Interviewer: The target is a NERD domain-containing protein from Cyanophyceae, possibly just one domain of it.

Target sequence: MLKAEFKKKIDAKKSAKHQEIQETLGNGFLGGLGSFMFEFNQAKNKFKGNIGEWSVALILQSFPDTWVIFNNALIPTNLGSLTEIDHLIIGDQGVFLVEVKTWKGSFTAYKDKWKRREGNNWVEVSNSPTSQSMYHQKMFQQWITALIPNLPDAFVFAPVVFPIAKWIGINNCSVPVFQGIPALLQMIVSCSNCLTATQV

Starting binder, an 87-residue minibinder: MSKELRERVEEFKEIRKKVRELNSKPNRTPEEKFREKNYFFILAALARIISRKSGDEELLEELLAEIEKDSDNAPELLSLFEKIWSR

The predicted pose of the binder on its target:
């Protein structure tokens, strides 16, 4: 009885959210993608983080309802597990898998290998935000290609943003990198018309 | 006023103060200019969030007009938000 009542309430909430996504994104592949992401990301309530992550989440909260946004989005991997994307943004120009790095200071990257400025030296950083974001892009593309055939090659973008870094020098990385949120959003608006011509 | 709306208004006031303090400096370093730009971007986002949560559509225009002169970055950043917010 109690389990059935909770399931009924959950099912009604799911139905309302699916309708909202379809009214926002339409009934084509973007609407279907939004619905799949909703199904995988149910019950995610909160993002916690430092001021850099807070500022990205806040700015995304200002977006109109024509955008579908999942924070801390879960997607399947090719190994049967899940991986987490900081922000997954769906708009009429494409899908953006945003990775937020709150590193302070100055950094360089060449072919996805990162170094940090320490005093007068560049010191290797073992983590590669661009490699991590490229991995998210690959997992997402493999998953979605199996579900929705005939997708354009350049509809999924996996940018990395550093909202509070002092300086970033990038050369030949596998995904775009932005210093500050305004630069990220300029990329997003410049991608117009990427997906609307391939409606199904 | 709801608790969440009150929190956003307090954040707006605090961020606005930071923007005005930075903009008032005559010889800002590149780092200070970068921080001013980021704070103004947050400030504009807060204006929209406050307007939406209050249910007052005219409030957004009033808040944006009020902060427009707080920073040299306002024309560039508000234009970018218009592109985002109009889609």
């Amino acid at each position: 009885m109690l389990k059935a009542e909770f399931k009924k309430k959950i099912d009604a909430k799911k139905s309302a959210k699916h309708q909202e996504i379809q009214e926002t994104l339409g009934n084509g592949f973007l609407g279907g993608l939004g619905s799949f992401m909703f199904e995988f990301n149910q019950a995610k309530n909160k993002f916690k983080g430092n001021i850099g992550e807070w500022s990205v989440a806040l700015i995304l909260q200002s977006f109109p309802d024509t955008w579908v946004i999942f924070n801390n989005a879960l997607i399947p991997t090719n190994l049967g597990s899940l991986t987490e994307i900081d922000h997954l943004i769906i708009g009429d120009q494409g899908v953006f898998l945003v990775e937020v790095k709150t590193w302070k200071g100055s950094f360089t990257a060449y072919k996805d290998k990162w170094k940090r400025r320490e005093g007068n030296n560049w010191v290797e950083v073992s983590n590669s935000p661009t490699s991590q974001s490229m991995y998210h892009q690959k997992m997402f593309q493999q998953w979605i290609t199996a579900l929705i055939p005939n997708l354009p090659d350049a509809f999924v973008f996996a940018p990395v943003v550093f909202p509070i870094a002092k300086w970033i020098g990038i050369n030949n990385c596998s995904v775009p990198v932005f210093q500050g949120i305004p630069a990220l959003l300029q990329m997003i608006v410049s991608c117009s018309n990427c997906l609307t011509a391939t409606q199904v | 006023m709801s608790k969440e709306l009150r929190e956003r208004v307090e954040e707006f006031k605090e961020i606005r103060k930071k923007v005005r303090e930075l903009n008032s400096k005559p010889n800002r370093t590149p780092e200070e200019k970068f921080r001013e730009k980021n704070y103004f971007f947050i400030l504009a986002a807060l204006a929209r969030i406050i307007s939406r949560k209050s249910g007052d559509e005219e409030l957004l225009e009033e808040l944006l007009a009020e902060i427009e002169k707080d920073s040299d970055n306002a024309p560039e950043l508000l234009s970018l938000f218009e592109k985002i917010w109009s889609r």

Where does it sit?

Designer: Mainly its second and fourth helices cover the target's helical stretches W54 to S62 and I181 to V189, plus nearby loops. All structures and outcomes here are model predictions, plausible but untested by measurement.

Interviewer: Take binder substitutions K53→L, L80→W and I84→W. K53 grazes target Q61; in helix 4, L80 contacts target P182, L185, Q186 and V189, and I84 meets F63 and V189.

Designer: Predicted affinity falls sharply. L53 has no stable partner, W80 loses P182 and Q186, and W84 adds P64 and W67. The bulky rings may unseat the helix. The starting binder remains the working design.

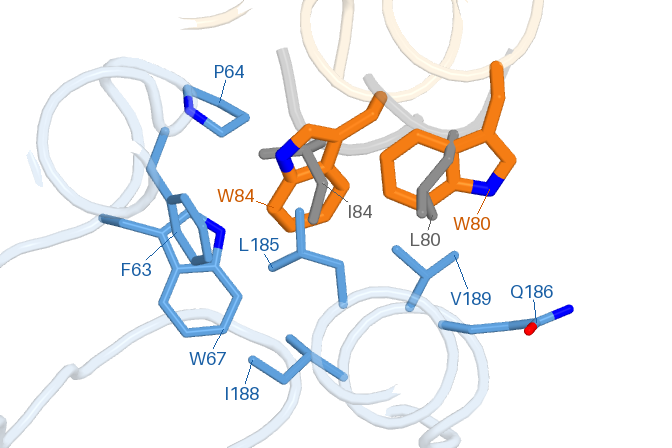
I84→W and L80→W near target F63, W67 and V189, with old side chains gray, new ones orange and target residues blue. Dashes in these pictures mark polar contacts in a single prediction; a bond that most other predictions lack is treated as absent in the text.

Interviewer: What about F34→L, K37→T and L77→F? In helix 2, F34 rests on target Q179 and G180, while K37, like helix 4's L77, touches P182.

Designer: Predicted affinity is essentially unchanged, so none is kept. L34 moves to target I164, and T37 and F77 still reach P182, suggesting some tolerance here.

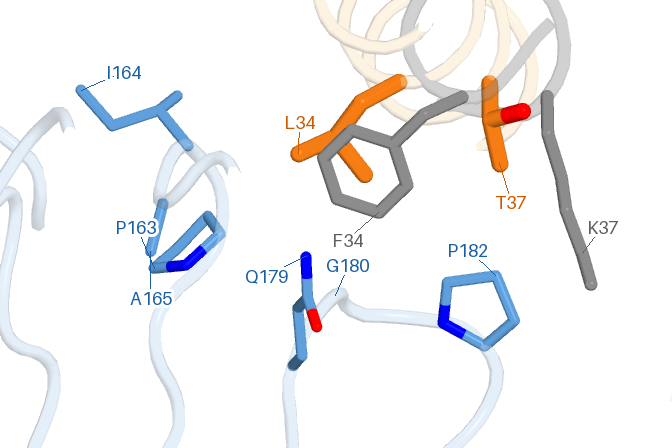
F34→L and K37→T near target I164, Q179 and P182.

Interviewer: And K3→E with K83→E? K3, in helix 1, has no lasting target contact; K83 only brushes target V189.

Designer: Predicted affinity increases, and this becomes the working design. E83 settles against V189, and binder I84 gains a backbone hydrogen bond to target W67. E3 stays out of contact. Better seating or the more negative charge could contribute.

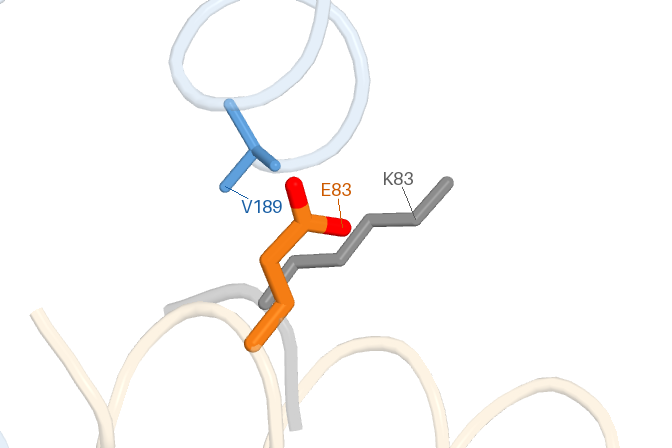
K83→E beside target V189.

Interviewer: Consider F34→T, L77→V and I84→N. F34 contacts target Q179 and G180, L77 contacts P182, and I84 now lies against F63, L185 and V189.

Designer: They are expected to hurt badly, and no reliable binding arrangement emerges. Polar asparagine probably suits that hydrophobic patch poorly, though it isn't tested alone.

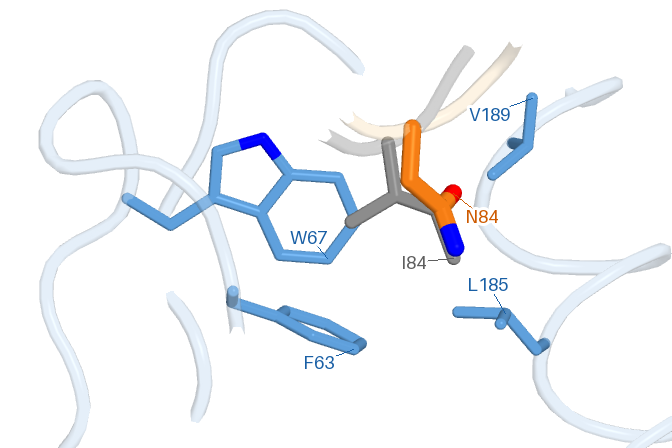
I84→N near target F63, L185 and V189.

Interviewer: How about E11→D, F34→N and E83→R? E11, in helix 1, touches target W54, F34 touches Q179 and G180, and E83 touches V189.

Designer: Predicted affinity is much lower. D11 and R83 keep their partners, and R83 adds a hydrogen bond to target S190, but N34 hardly reaches Q179. That lost packing, or restoring positive charge at 83, may be responsible.

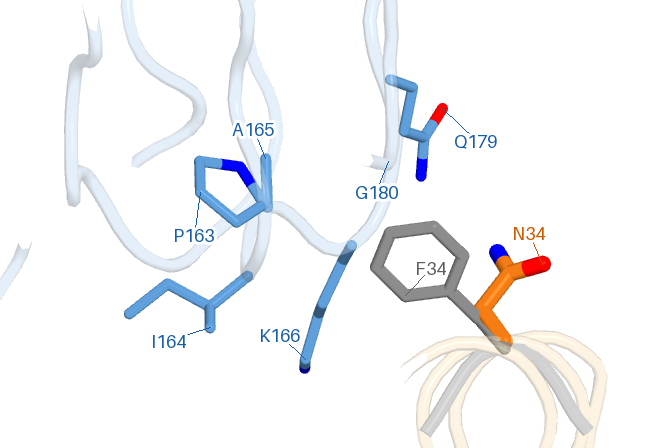
F34→N near target Q179 and G180.

Interviewer: And E83→T with I84→W, where the old residues cover target V189 and, for I84, F63 and L185?

Designer: Predicted affinity drops steeply, with no dependable model of the complex. Tryptophan at 84 again accompanies a large loss, hinting at crowding, though threonine may contribute.

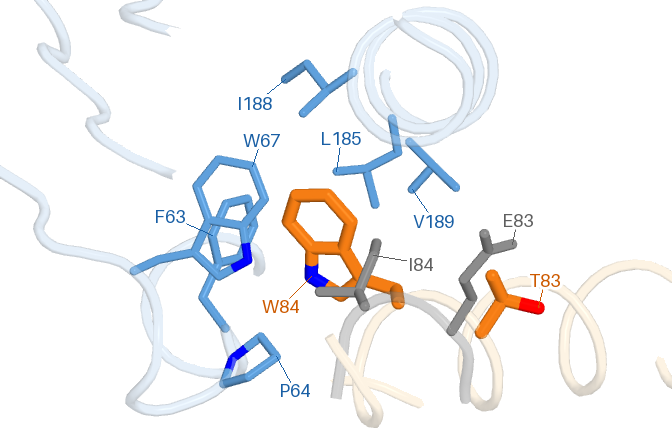
I84→W and E83→T near target F63, L185 and V189.

Interviewer: What of F34→Q, K37→E and F41→L in helix 2? F34 contacts target Q179 and G180, K37 contacts P182, and F41 spans I59, I181, P182 and L185.

Designer: These are expected to help, and all enter the working design. Q34 hydrogen-bonds to the target backbone at P163 and A165 and leans on I164. E37 retains P182; L41 keeps everything but L185. Glutamine's long amide plausibly suits that loop's backbone, but the credit can't be divided.

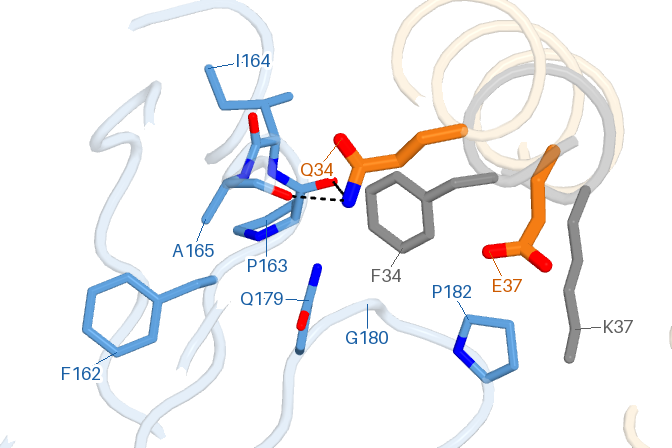
F34→Q and K37→E near target P163, I164, A165 and P182.

Interviewer: Take R52→N and F81→Y. R52, in helix 2, hydrogen-bonds to the backbone of target Q61, S62 and F63; F81 touches I59.

Designer: A large decrease in predicted affinity follows. N52 loses those bonds, and Y81 trades I59 for a hydrogen bond to S62. Binder R48 and W85 each lose a bond to S62. Arginine's reach and multiple donors likely suit this helix end.

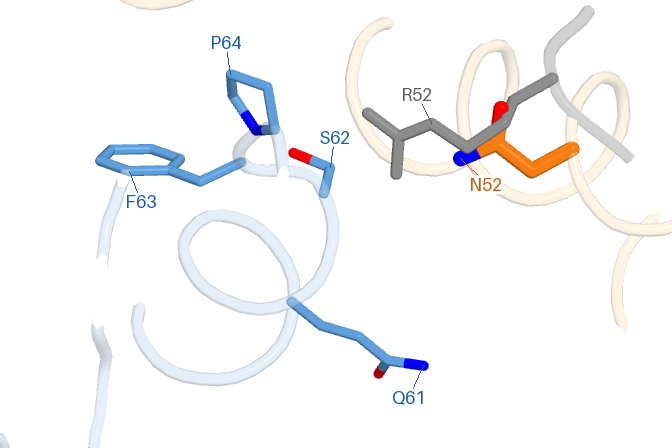
R52→N near target Q61, S62 and F63.

Interviewer: And A45→L with W85→M? A45, in helix 2, sits against target I59; W85 touches S62 and hydrogen-bonds to it.

Designer: Predicted affinity is far lower, and the binder's placement becomes uncertain. Leucine may crowd I59, while methionine lacks tryptophan's hydrogen-bonding NH.

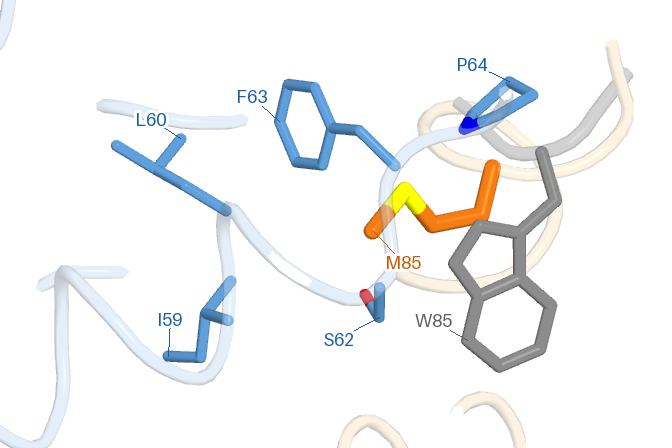
W85→M near target S62 and F63, with the variant overlaid on the earlier design's pose.

Interviewer: What about R52→Y and I84→Y? R52 bonds to the target's Q61 to F63 backbone, and I84 contacts F63, L185 and V189.

Designer: The pair is expected to hurt greatly. Y52 merely skims target D65. Y84 adds W67, I188 and a hydrogen bond to L185's backbone, yet these apparently cannot offset losing arginine's bonds, or the ring itself crowds.

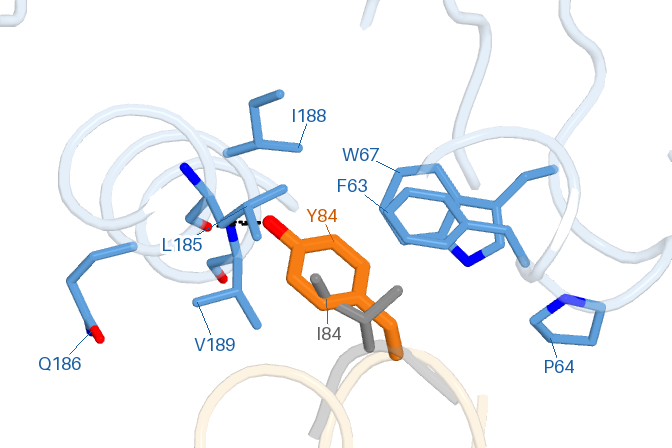
I84→Y near target F63, W67, L185 and I188.

Interviewer: Consider Q34→N, N38→Q and L41→F. Q34 bonds to the target backbone at P163 and A165, N38 at P163, and L41 touches I59, I181 and P182.

Designer: Predicted affinity decreases. Q38 gains contacts, including a hydrogen bond to target I181's backbone, and F41 regains L185, but N34 loses its bonds. Asparagine may be too short to span the loop.

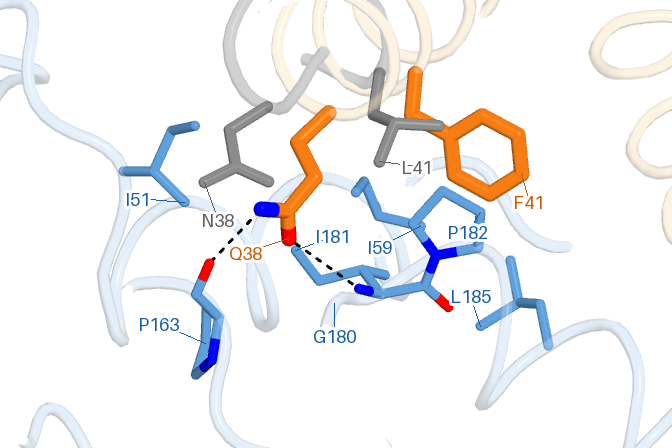
N38→Q and L41→F near target P163, I181, P182 and L185.

Interviewer: And E31→N with E83→D? E31, in helix 2, forms a salt bridge with target K166; E83 touches V189.

Designer: Predicted affinity holds about level, and the working design stands. N31 gives up the bridge and D83 keeps V189, so the bridge seems dispensable and either acid acceptable at 83.

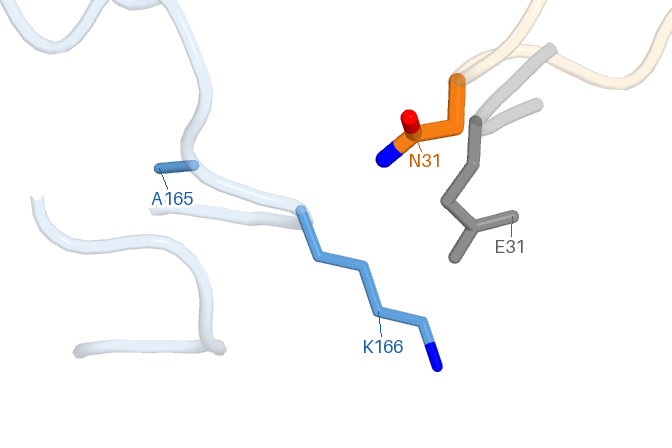
E31→N near target A165 and K166.

Interviewer: How about R8→G, E31→D and A45→M? R8, in helix 1, hydrogen-bonds to target Q61, E31 pairs with K166, and A45 meets I59.

Designer: Predicted affinity declines heavily. G8 and D31 lose those partners. M45 spreads over target F40, L58, I59 and S62, while binder L46, I49 and R52 lose contacts with L58 or Q61. Like leucine, methionine may wedge the helices apart; glycine could also loosen helix 1.

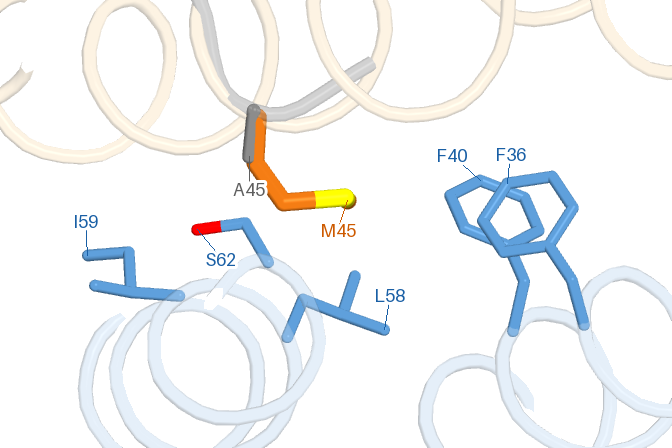
A45→M near target F40, L58, I59 and S62, with the old binder overlaid on the new pose.

Interviewer: Take I49→Y, L80→K and R87→K. I49 touches target L58, Q61 and S62, and L80 touches P182 and Q186. Terminal R87 engages T66, W67 and V189 and forms a salt bridge with D92.

Designer: Predicted affinity is much lower, and the binder shifts position. Y49 retains only Q61, K80 loses steady contact, and K87 just grazes Q93. The losses are too widespread to blame one substitution.

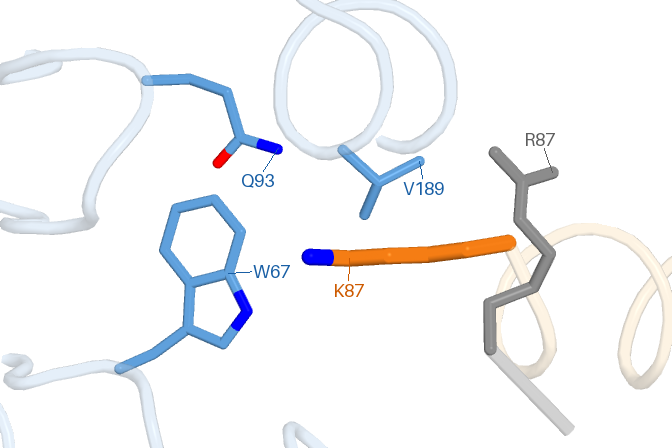
R87→K near target W67, Q93 and V189, with the old binder overlaid on the new pose.

Interviewer: And F81→M with I84→V? F81 contacts target I59; I84 contacts F63, L185 and V189.

Designer: Little changes in predicted affinity, and neither is adopted. M81 touches the target only lightly, while V84 preserves isoleucine's partners. A compact branched hydrophobe seems sufficient there.

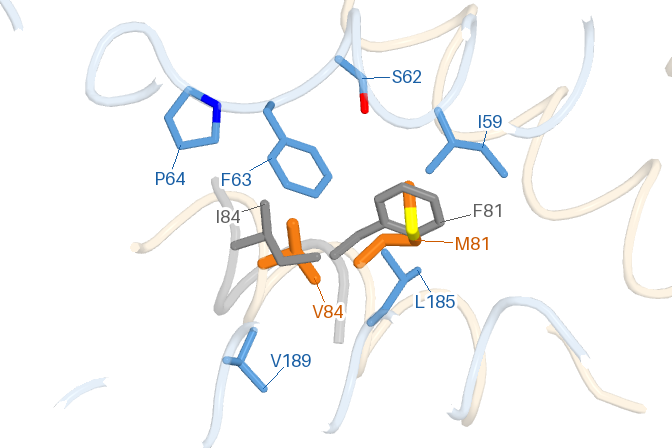
I84→V and F81→M near target I59, F63, L185 and V189.

Interviewer: What about Q34→N, I84→F and W85→F? Q34 bonds to target P163 and A165, I84 covers F63, L185 and V189, and W85 bonds to S62.

Designer: This variant is expected to hurt. N34 bonds only to P163, F84 adds W67 and I188, and F85 exchanges S62 for contact with F63 and P64. Extra aromatic packing apparently doesn't replace the lost hydrogen bonds.

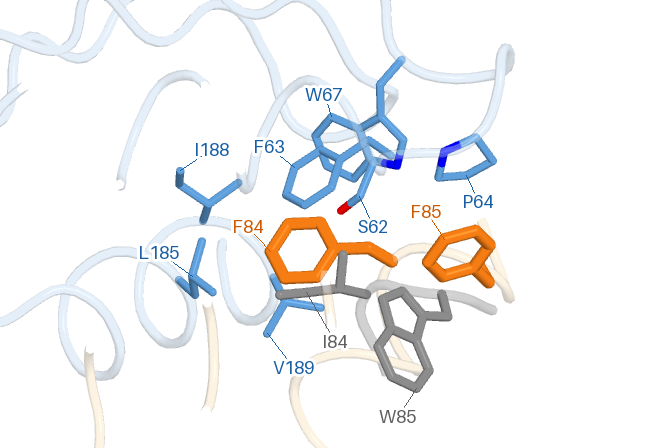
I84→F and W85→F near target S62, F63, P64 and W67.

Interviewer: Which design comes out best?

Designer: The one carrying K3→E, F34→Q, K37→E, F41→L and K83→E. Its predicted affinity is far higher than the starting binder's, and its interface is modelled confidently.

Final sequence: MSEELRERVEEFKEIRKKVRELNSKPNRTPEEKQREENYFLILAALARIISRKSGDEELLEELLAEIEKDSDNAPELLSLFEEIWSR

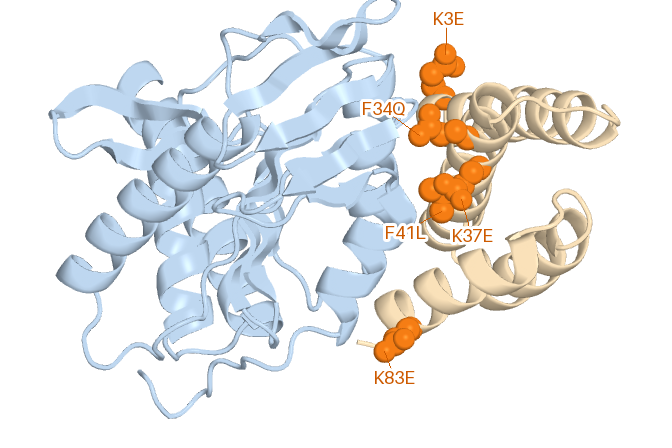
The final complex, target pale blue and binder pale orange, with side chains that differ from the start as orange spheres.

Interviewer: What does this target want from a binder?

Designer: The predictions favor modest hydrophobic side chains against target L58, I59, F63, P182, L185 and V189: leucine at binder positions 41 and 80, alanine at 45, isoleucine at 49, and isoleucine or valine at 84. They also favor hydrogen-bond donors, with binder R48, R52 and W85 around target S62, and Q34 and N38 at the P163 loop, plus an acid at binder 83.

They disfavor enlarging binder position 45, placing aromatics or asparagine at 84, putting short polar residues at 34, and replacing R52 or W85. Since substitutions always come in groups, these preferences are inferred, but extra contacts alone repeatedly fail to raise predicted affinity.